Scientist: An aspartate sits amid hydrophobic strand residues at this site on a FeS cluster biogenesis domain-containing protein from unclassified Elusimicrobiota.

The target sequence is: MEIKDAAVAKLKEILAEEKKGSCLRIFMQGGCCGATVAMDIAGKPEKEDIEIAKDGLKVYVHKDAAAQLVTATLDCDKAGGIIIKGMPKDGGCGCH

The starting nanobody, numbered sequentially along its chain, is: QVQLVESGGGSVQAGGSLRLSCAASGSTLSNYAMGWFRQAPGKEREGVAALNTGAGSTYYANSVKGRFTVSLDNAKNTVYLQMNSLKPEDTALYYCAARRRLGPFSPDEENYRYWGQGTQVTVSA

Colleague: That is the target's D40. All structures and outcomes here are computed predictions, and real binding may differ. In the binder's CDR3 loop, R113 pairs with D40, L102 nestles beside it, and R101 and G103 make backbone hydrogen bonds to target I82.

Scientist: Binder E110 and N111 only graze target Q29. Is E110→K + N111→R predicted to hurt binding?

Colleague: No, it is predicted to help, and this becomes the running best. K110 has no lasting contact, while R111 brushes target Q29 and M39. The added positive charge may suit the acidic surface around D40.

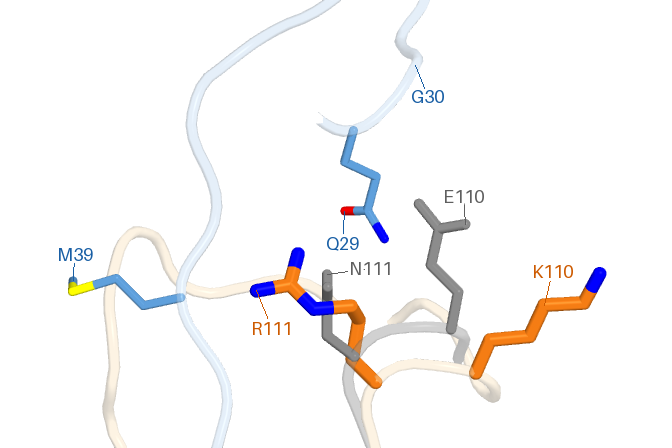
E110→K + N111→R near target Q29, G30 and M39, with old side chains gray, new ones orange and target residues blue. Throughout, dashed lines are the polar contacts of just the one model drawn; only those that persist from model to model count as bonds in the text.

Scientist: Binder L102 lies against target L24, M39, D40, I41 and I82, while R111 brushes Q29 and M39. Could you check whether L102→Y + R111→E gives a stronger predicted partner?

Colleague: No, a far weaker one is expected, and the binder cannot be placed reliably. Tyrosine may crowd the pocket, and glutamate may repel D40.

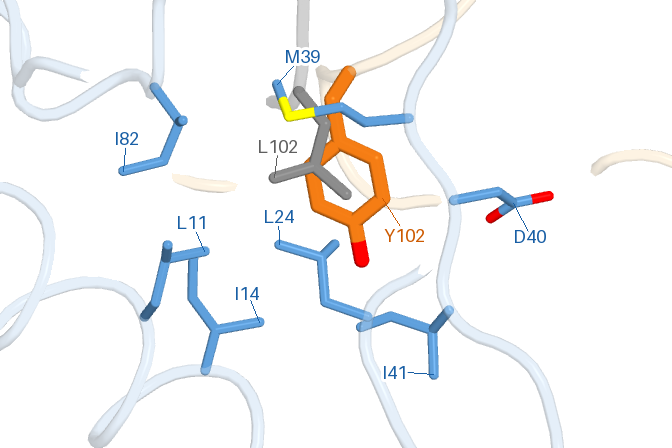
L102→Y among target L24, M39, I41 and I82.

Scientist: Binder G103 bonds to target I82's backbone; N52, F105 and D108 lack stable contacts. Evaluate N52→D + G103→S + F105→L + D108→N: better, worse or equivalent in the model?

Colleague: A better predicted binder, so all four carry forward. S103 keeps the backbone bond and rests on target I83, perhaps steadying the loop, and N108 grazes Q29. Binder R99, R101 and R111 gain contacts with target M39, D77 and F27 respectively, while binder Q1, S27 and N31 lose their hydrogen bonds. No single edit can take the credit.

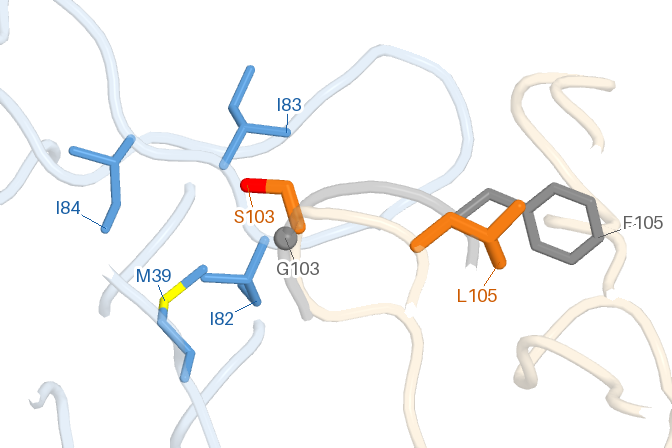
G103→S + F105→L with target M39, I82, I83 and I84.

Scientist: Binder S103 touches target I82 and I83; R111 touches F27 and pairs with D40. True or false: S103→W + R111→Y would boost predicted affinity.

Colleague: False; predicted affinity drops sharply. W103 lies on target I83 and I84, its backbone bond moving from I82 to M39, and binder L102 loses target L24. Y111 contacts F27, Q29 and D40 but cannot form a salt bridge. A displaced loop and the lost charge probably both matter.

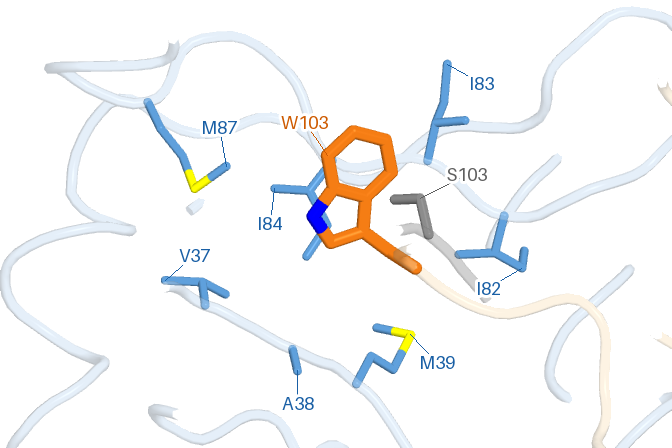
S103→W beside target M39, I82, I83 and I84.

Scientist: Binder R100 rests on target I14 and I41 and pairs with E17 and E18. Binder N31 grazes target K10, S106 grazes Q29, and R111 meets F27 and D40. Does N31→E + R100→Y + S106→T + R111→N reduce the modelled hold?

Colleague: Yes, the modelled hold is much reduced. Y100 keeps I14 and hydrogen-bonds to E17, T106 and N111 bond to D40, and binder Y114 loses target E18. Neutral groups seem poor substitutes for the arginines, even though binder R99 now pairs with D40.

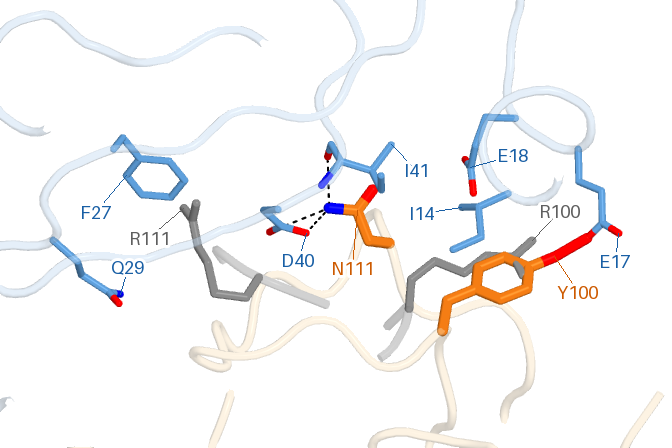
R100→Y + R111→N with target I14, E17, E18, F27 and D40.

Scientist: Binder S106 grazes target Q29; A55 and P107 touch nothing consistently. Give me a call on A55→T + S106→T + P107→L: keep, cut or indifferent?

Colleague: Keep; predicted binding improves, making this the running best. T55 brushes target D77, and binder Y59 settles against target H96. T106 and L107 make no lasting contact, so the contacts explain little of the gain.

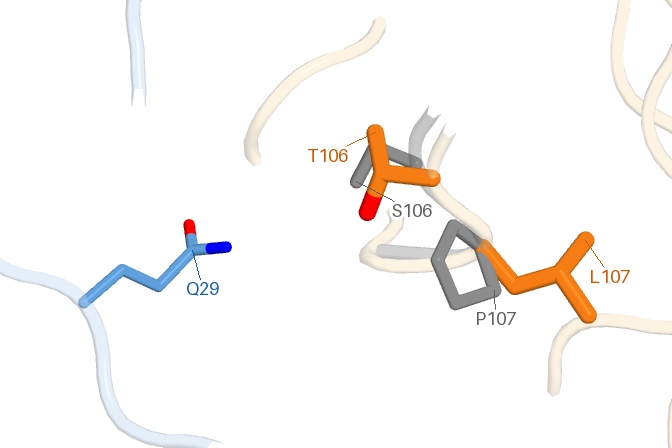
S106→T + P107→L near target Q29.

Scientist: Binder R100 pairs with target E17 and E18, and S103 touches I82 and I83. Does R100→L + S103→G hurt predicted binding?

Colleague: Yes, predicted binding suffers badly, and no dependable complex emerges. Earlier designs dock with glycine at 103, so I suspect mainly the loss of R100's salt bridges.

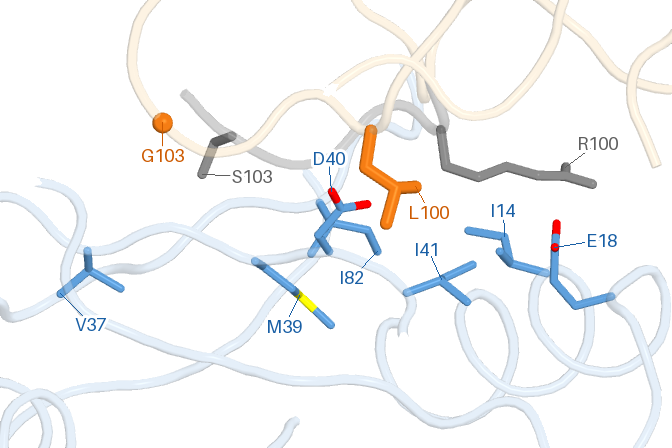
R100→L + S103→G with target I14, E18, I41 and I82.

Scientist: Binder L102 fills the pocket by target L24, and N108 hydrogen-bonds to Q29. Could you check whether L102→Y + N108→R makes a stronger predicted partner than the running best?

Colleague: No, a much weaker one is predicted. Y102 misses L24, and binder R100 loses target I41, although R108 touches Q29 and bonds to G30's backbone. The larger, polar-tipped ring probably seats poorly.

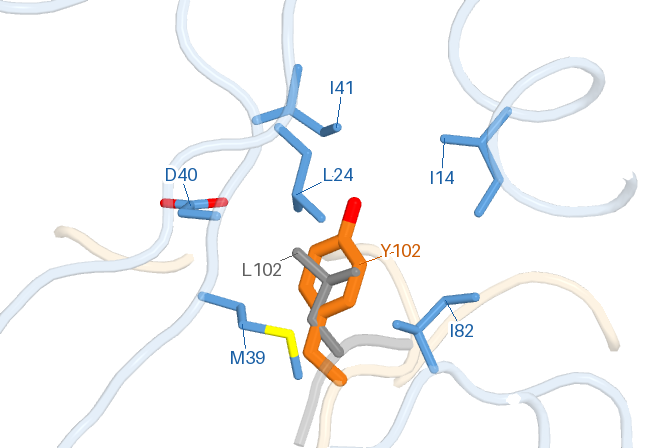
L102→Y amid target L24, M39, D40, I41 and I82.

Scientist: Binder R100 pairs with target E17 and E18, while R101 pairs with D77 and contacts A79, G81 and I82. How do you evaluate R100→N + R101→F?

Colleague: A far worse predicted binder, with no trustworthy placement. Neither replacement is charged, so the loop probably loses its anchors on both sides of the pocket.

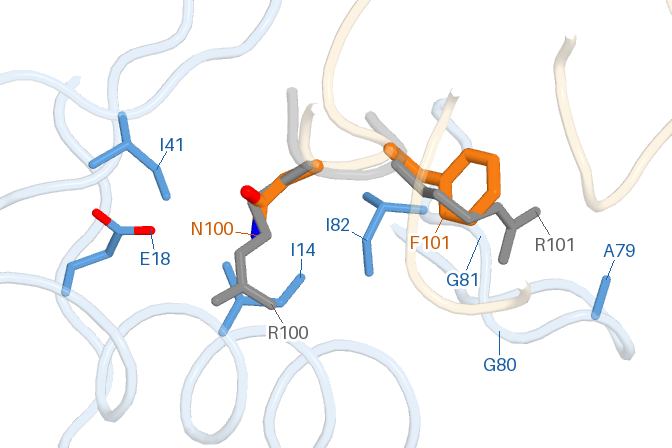
R100→N + R101→F with target E18, A79, G81 and I82.

Scientist: Besides its salt bridges, binder R100 leans on target I14 and I41, next to L102 in its pocket. True or false: R100→A + L102→F would raise computed affinity.

Colleague: False; computed affinity falls steeply. A100 only skims I14 and I41, F102 keeps leucine's partners, and binder P104 gains target H96. The missing salt bridges look the likelier cause, though phenylalanine may contribute.

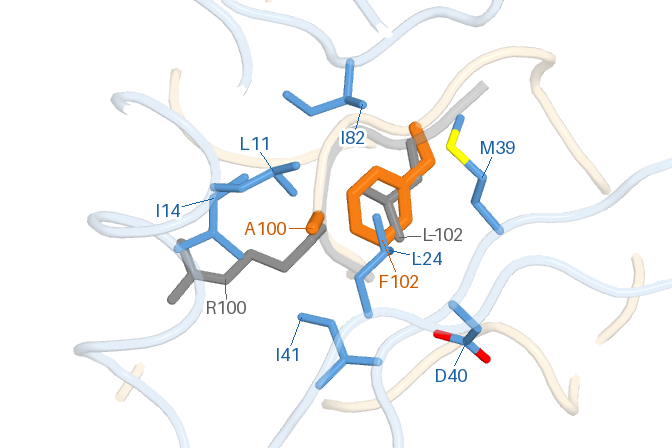
R100→A + L102→F among target I14, L24, I41 and I82.

Scientist: Binder L102 occupies the pocket, S103 touches target I82 and I83, and Y114 hydrogen-bonds to E18. Does L102→R + S103→L + Y114→F loosen the predicted hold?

Colleague: Yes, the predicted hold is far looser, and the binder's position is uncertain. Burying a charge among hydrophobic residues is probably costly, and phenylalanine lacks the hydroxyl for bonding to E18.

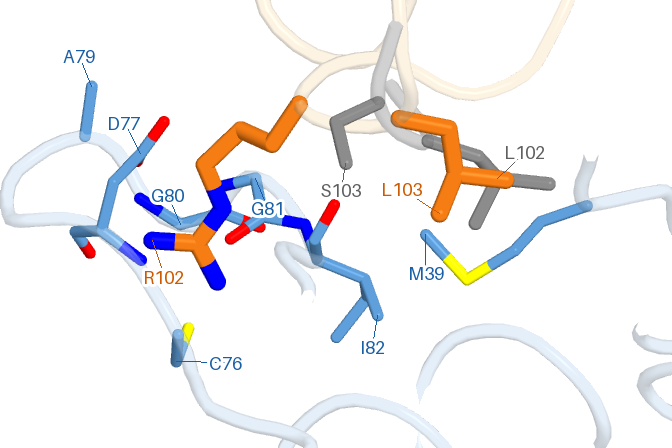
L102→R + S103→L laid onto the earlier design's pose, with target M39, D77 and I82.

Scientist: Binder K110 grazes target D40; R111 pairs with it, rests on F27 and bonds to Q29. Your call on K110→A + R111→D: keep, cut or indifferent?

Colleague: Cut; predicted binding worsens greatly. A110 still grazes D40. D111 keeps a bond to Q29 but puts a negative charge near D40, probably turning attraction into repulsion. Binder N108 also loses its bond to Q29.

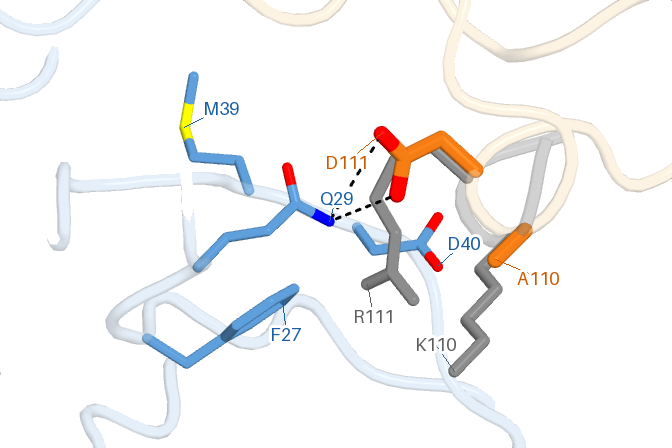
K110→A + R111→D beside target F27, Q29, M39 and D40.

Scientist: Binder Y59 touches target H96, R101 pairs with D77, L102 fills the pocket, and Y114 bonds to E18. Is Y59→W + R101→Y + L102→A + Y114→Q expected to hurt binding?

Colleague: Yes, severe harm is expected, with no reliable docking. An underfilled pocket and a lost salt bridge are plausible causes, but the edits cannot be separated.

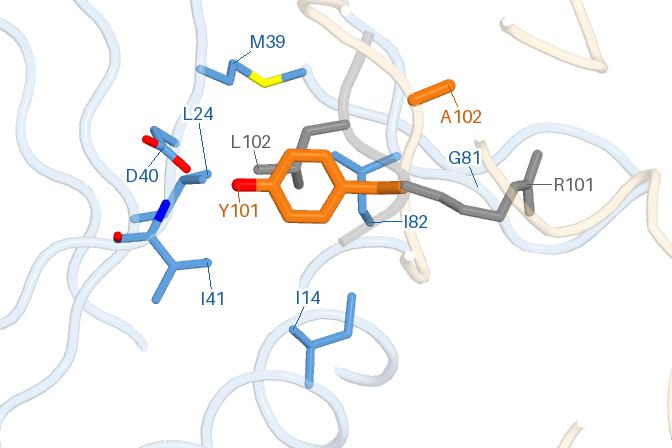
R101→Y + L102→A with target L24, M39, G81 and I82.

Scientist: Binder R99 bonds to target M39's backbone, and S103 to I82's. Would R99→G + S103→T give the target a stronger predicted partner?

Colleague: No, a far weaker one is predicted, without a convincing bound arrangement. Glycine removes the side chain that reaches M39 and may make the loop too flexible.

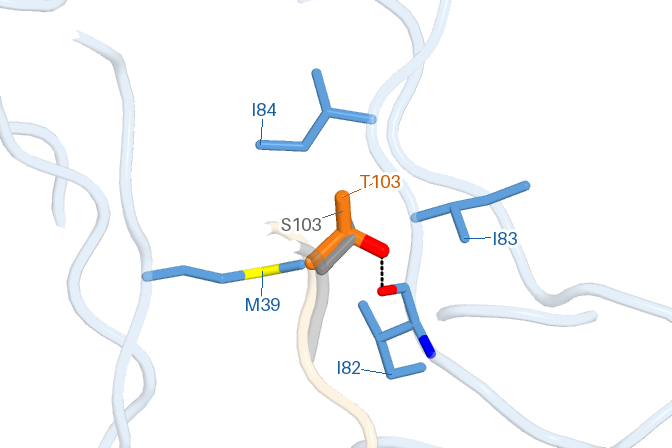
S103→T near target M39, I82, I83 and I84.

Scientist: Binder Y59 rests on target H96, S103 rests on I83, and Y114 bonds to E18. Evaluate Y59→M + S103→T + Y114→M: better, worse or equivalent?

Colleague: A worse predicted binder. T103 keeps serine's contacts and adds a hydrogen bond to I82's backbone, but neither methionine engages the target. That points toward the lost tyrosines here, and toward R99→G in the previous design's larger drop.

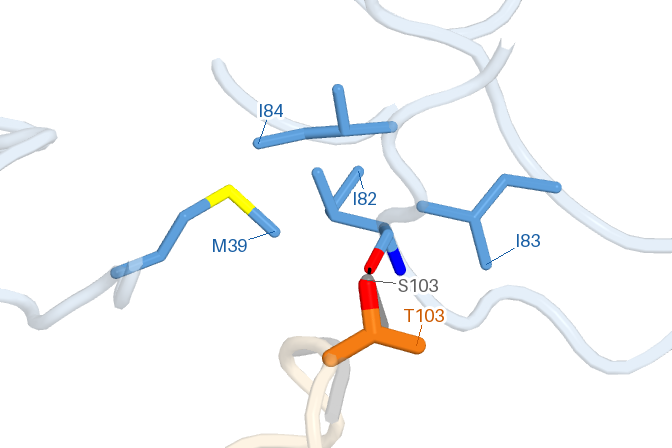
S103→T with target M39, I82, I83 and I84.

Scientist: Binder P104 grazes target V37, R111 and R113 pair with D40, R113 also bonds to I41's backbone, and Y114 bonds to E18. True or false: P104→T + R111→I + R113→K + Y114→Q would boost predicted affinity.

Colleague: False; predicted affinity plunges, and no clear binding mode remains. Weaker pairing around D40 may be responsible, along with losing proline's stiffness.

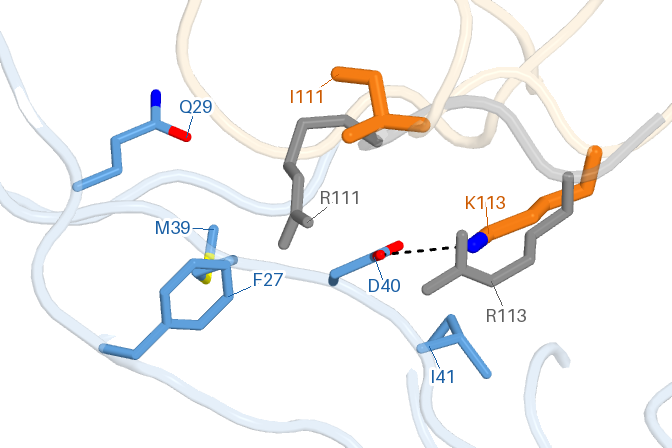
R111→I + R113→K beside target F27, Q29, D40 and I41.

Scientist: Which design is best overall?

Colleague: The one carrying N52→D + A55→T + G103→S + F105→L + S106→T + P107→L + D108→N + E110→K + N111→R, predicted to bind far better than the start, with a confidently modelled interface.

Its sequence is: QVQLVESGGGSVQAGGSLRLSCAASGSTLSNYAMGWFRQAPGKEREGVAALDTGTGSTYYANSVKGRFTVSLDNAKNTVYLQMNSLKPEDTALYYCAARRRLSPLTLNEKRYRYWGQGTQVTVSA

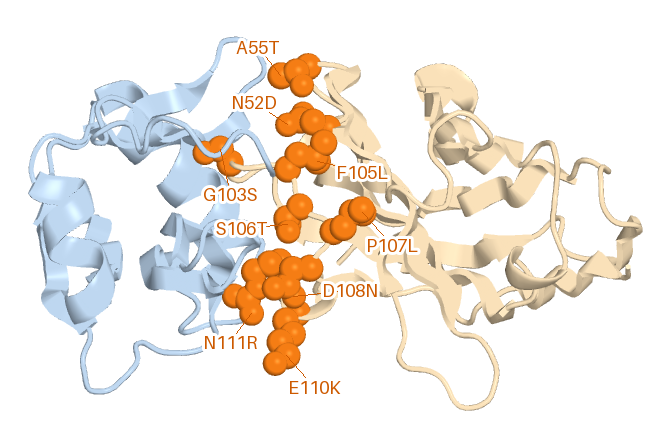
The whole final complex, target pale blue and binder pale orange, with side chains that differ from the start as orange spheres.

Scientist: So what does this target want from a binder?

Colleague: The predictions favor a CDR3 with a hydrophobic center flanked by arginines. Binder L102 fits among target L24, M39, I41 and I82, while a small residue at 103, serine in the best design, follows the strand at I82 and I83. Binder R100 pairs with target E17 and E18, R101 with D77, and R111 and R113 with D40. Binder R99, N108 and Y114 add hydrogen bonds, and Y59 rests on target H96.

Because the edits come in groups, individual preferences remain inferences. Still, the predictions favor keeping those arginines and tyrosines, and avoiding an aromatic, charged or tiny residue at 102, a bulky one at 103, or an acidic one at 111.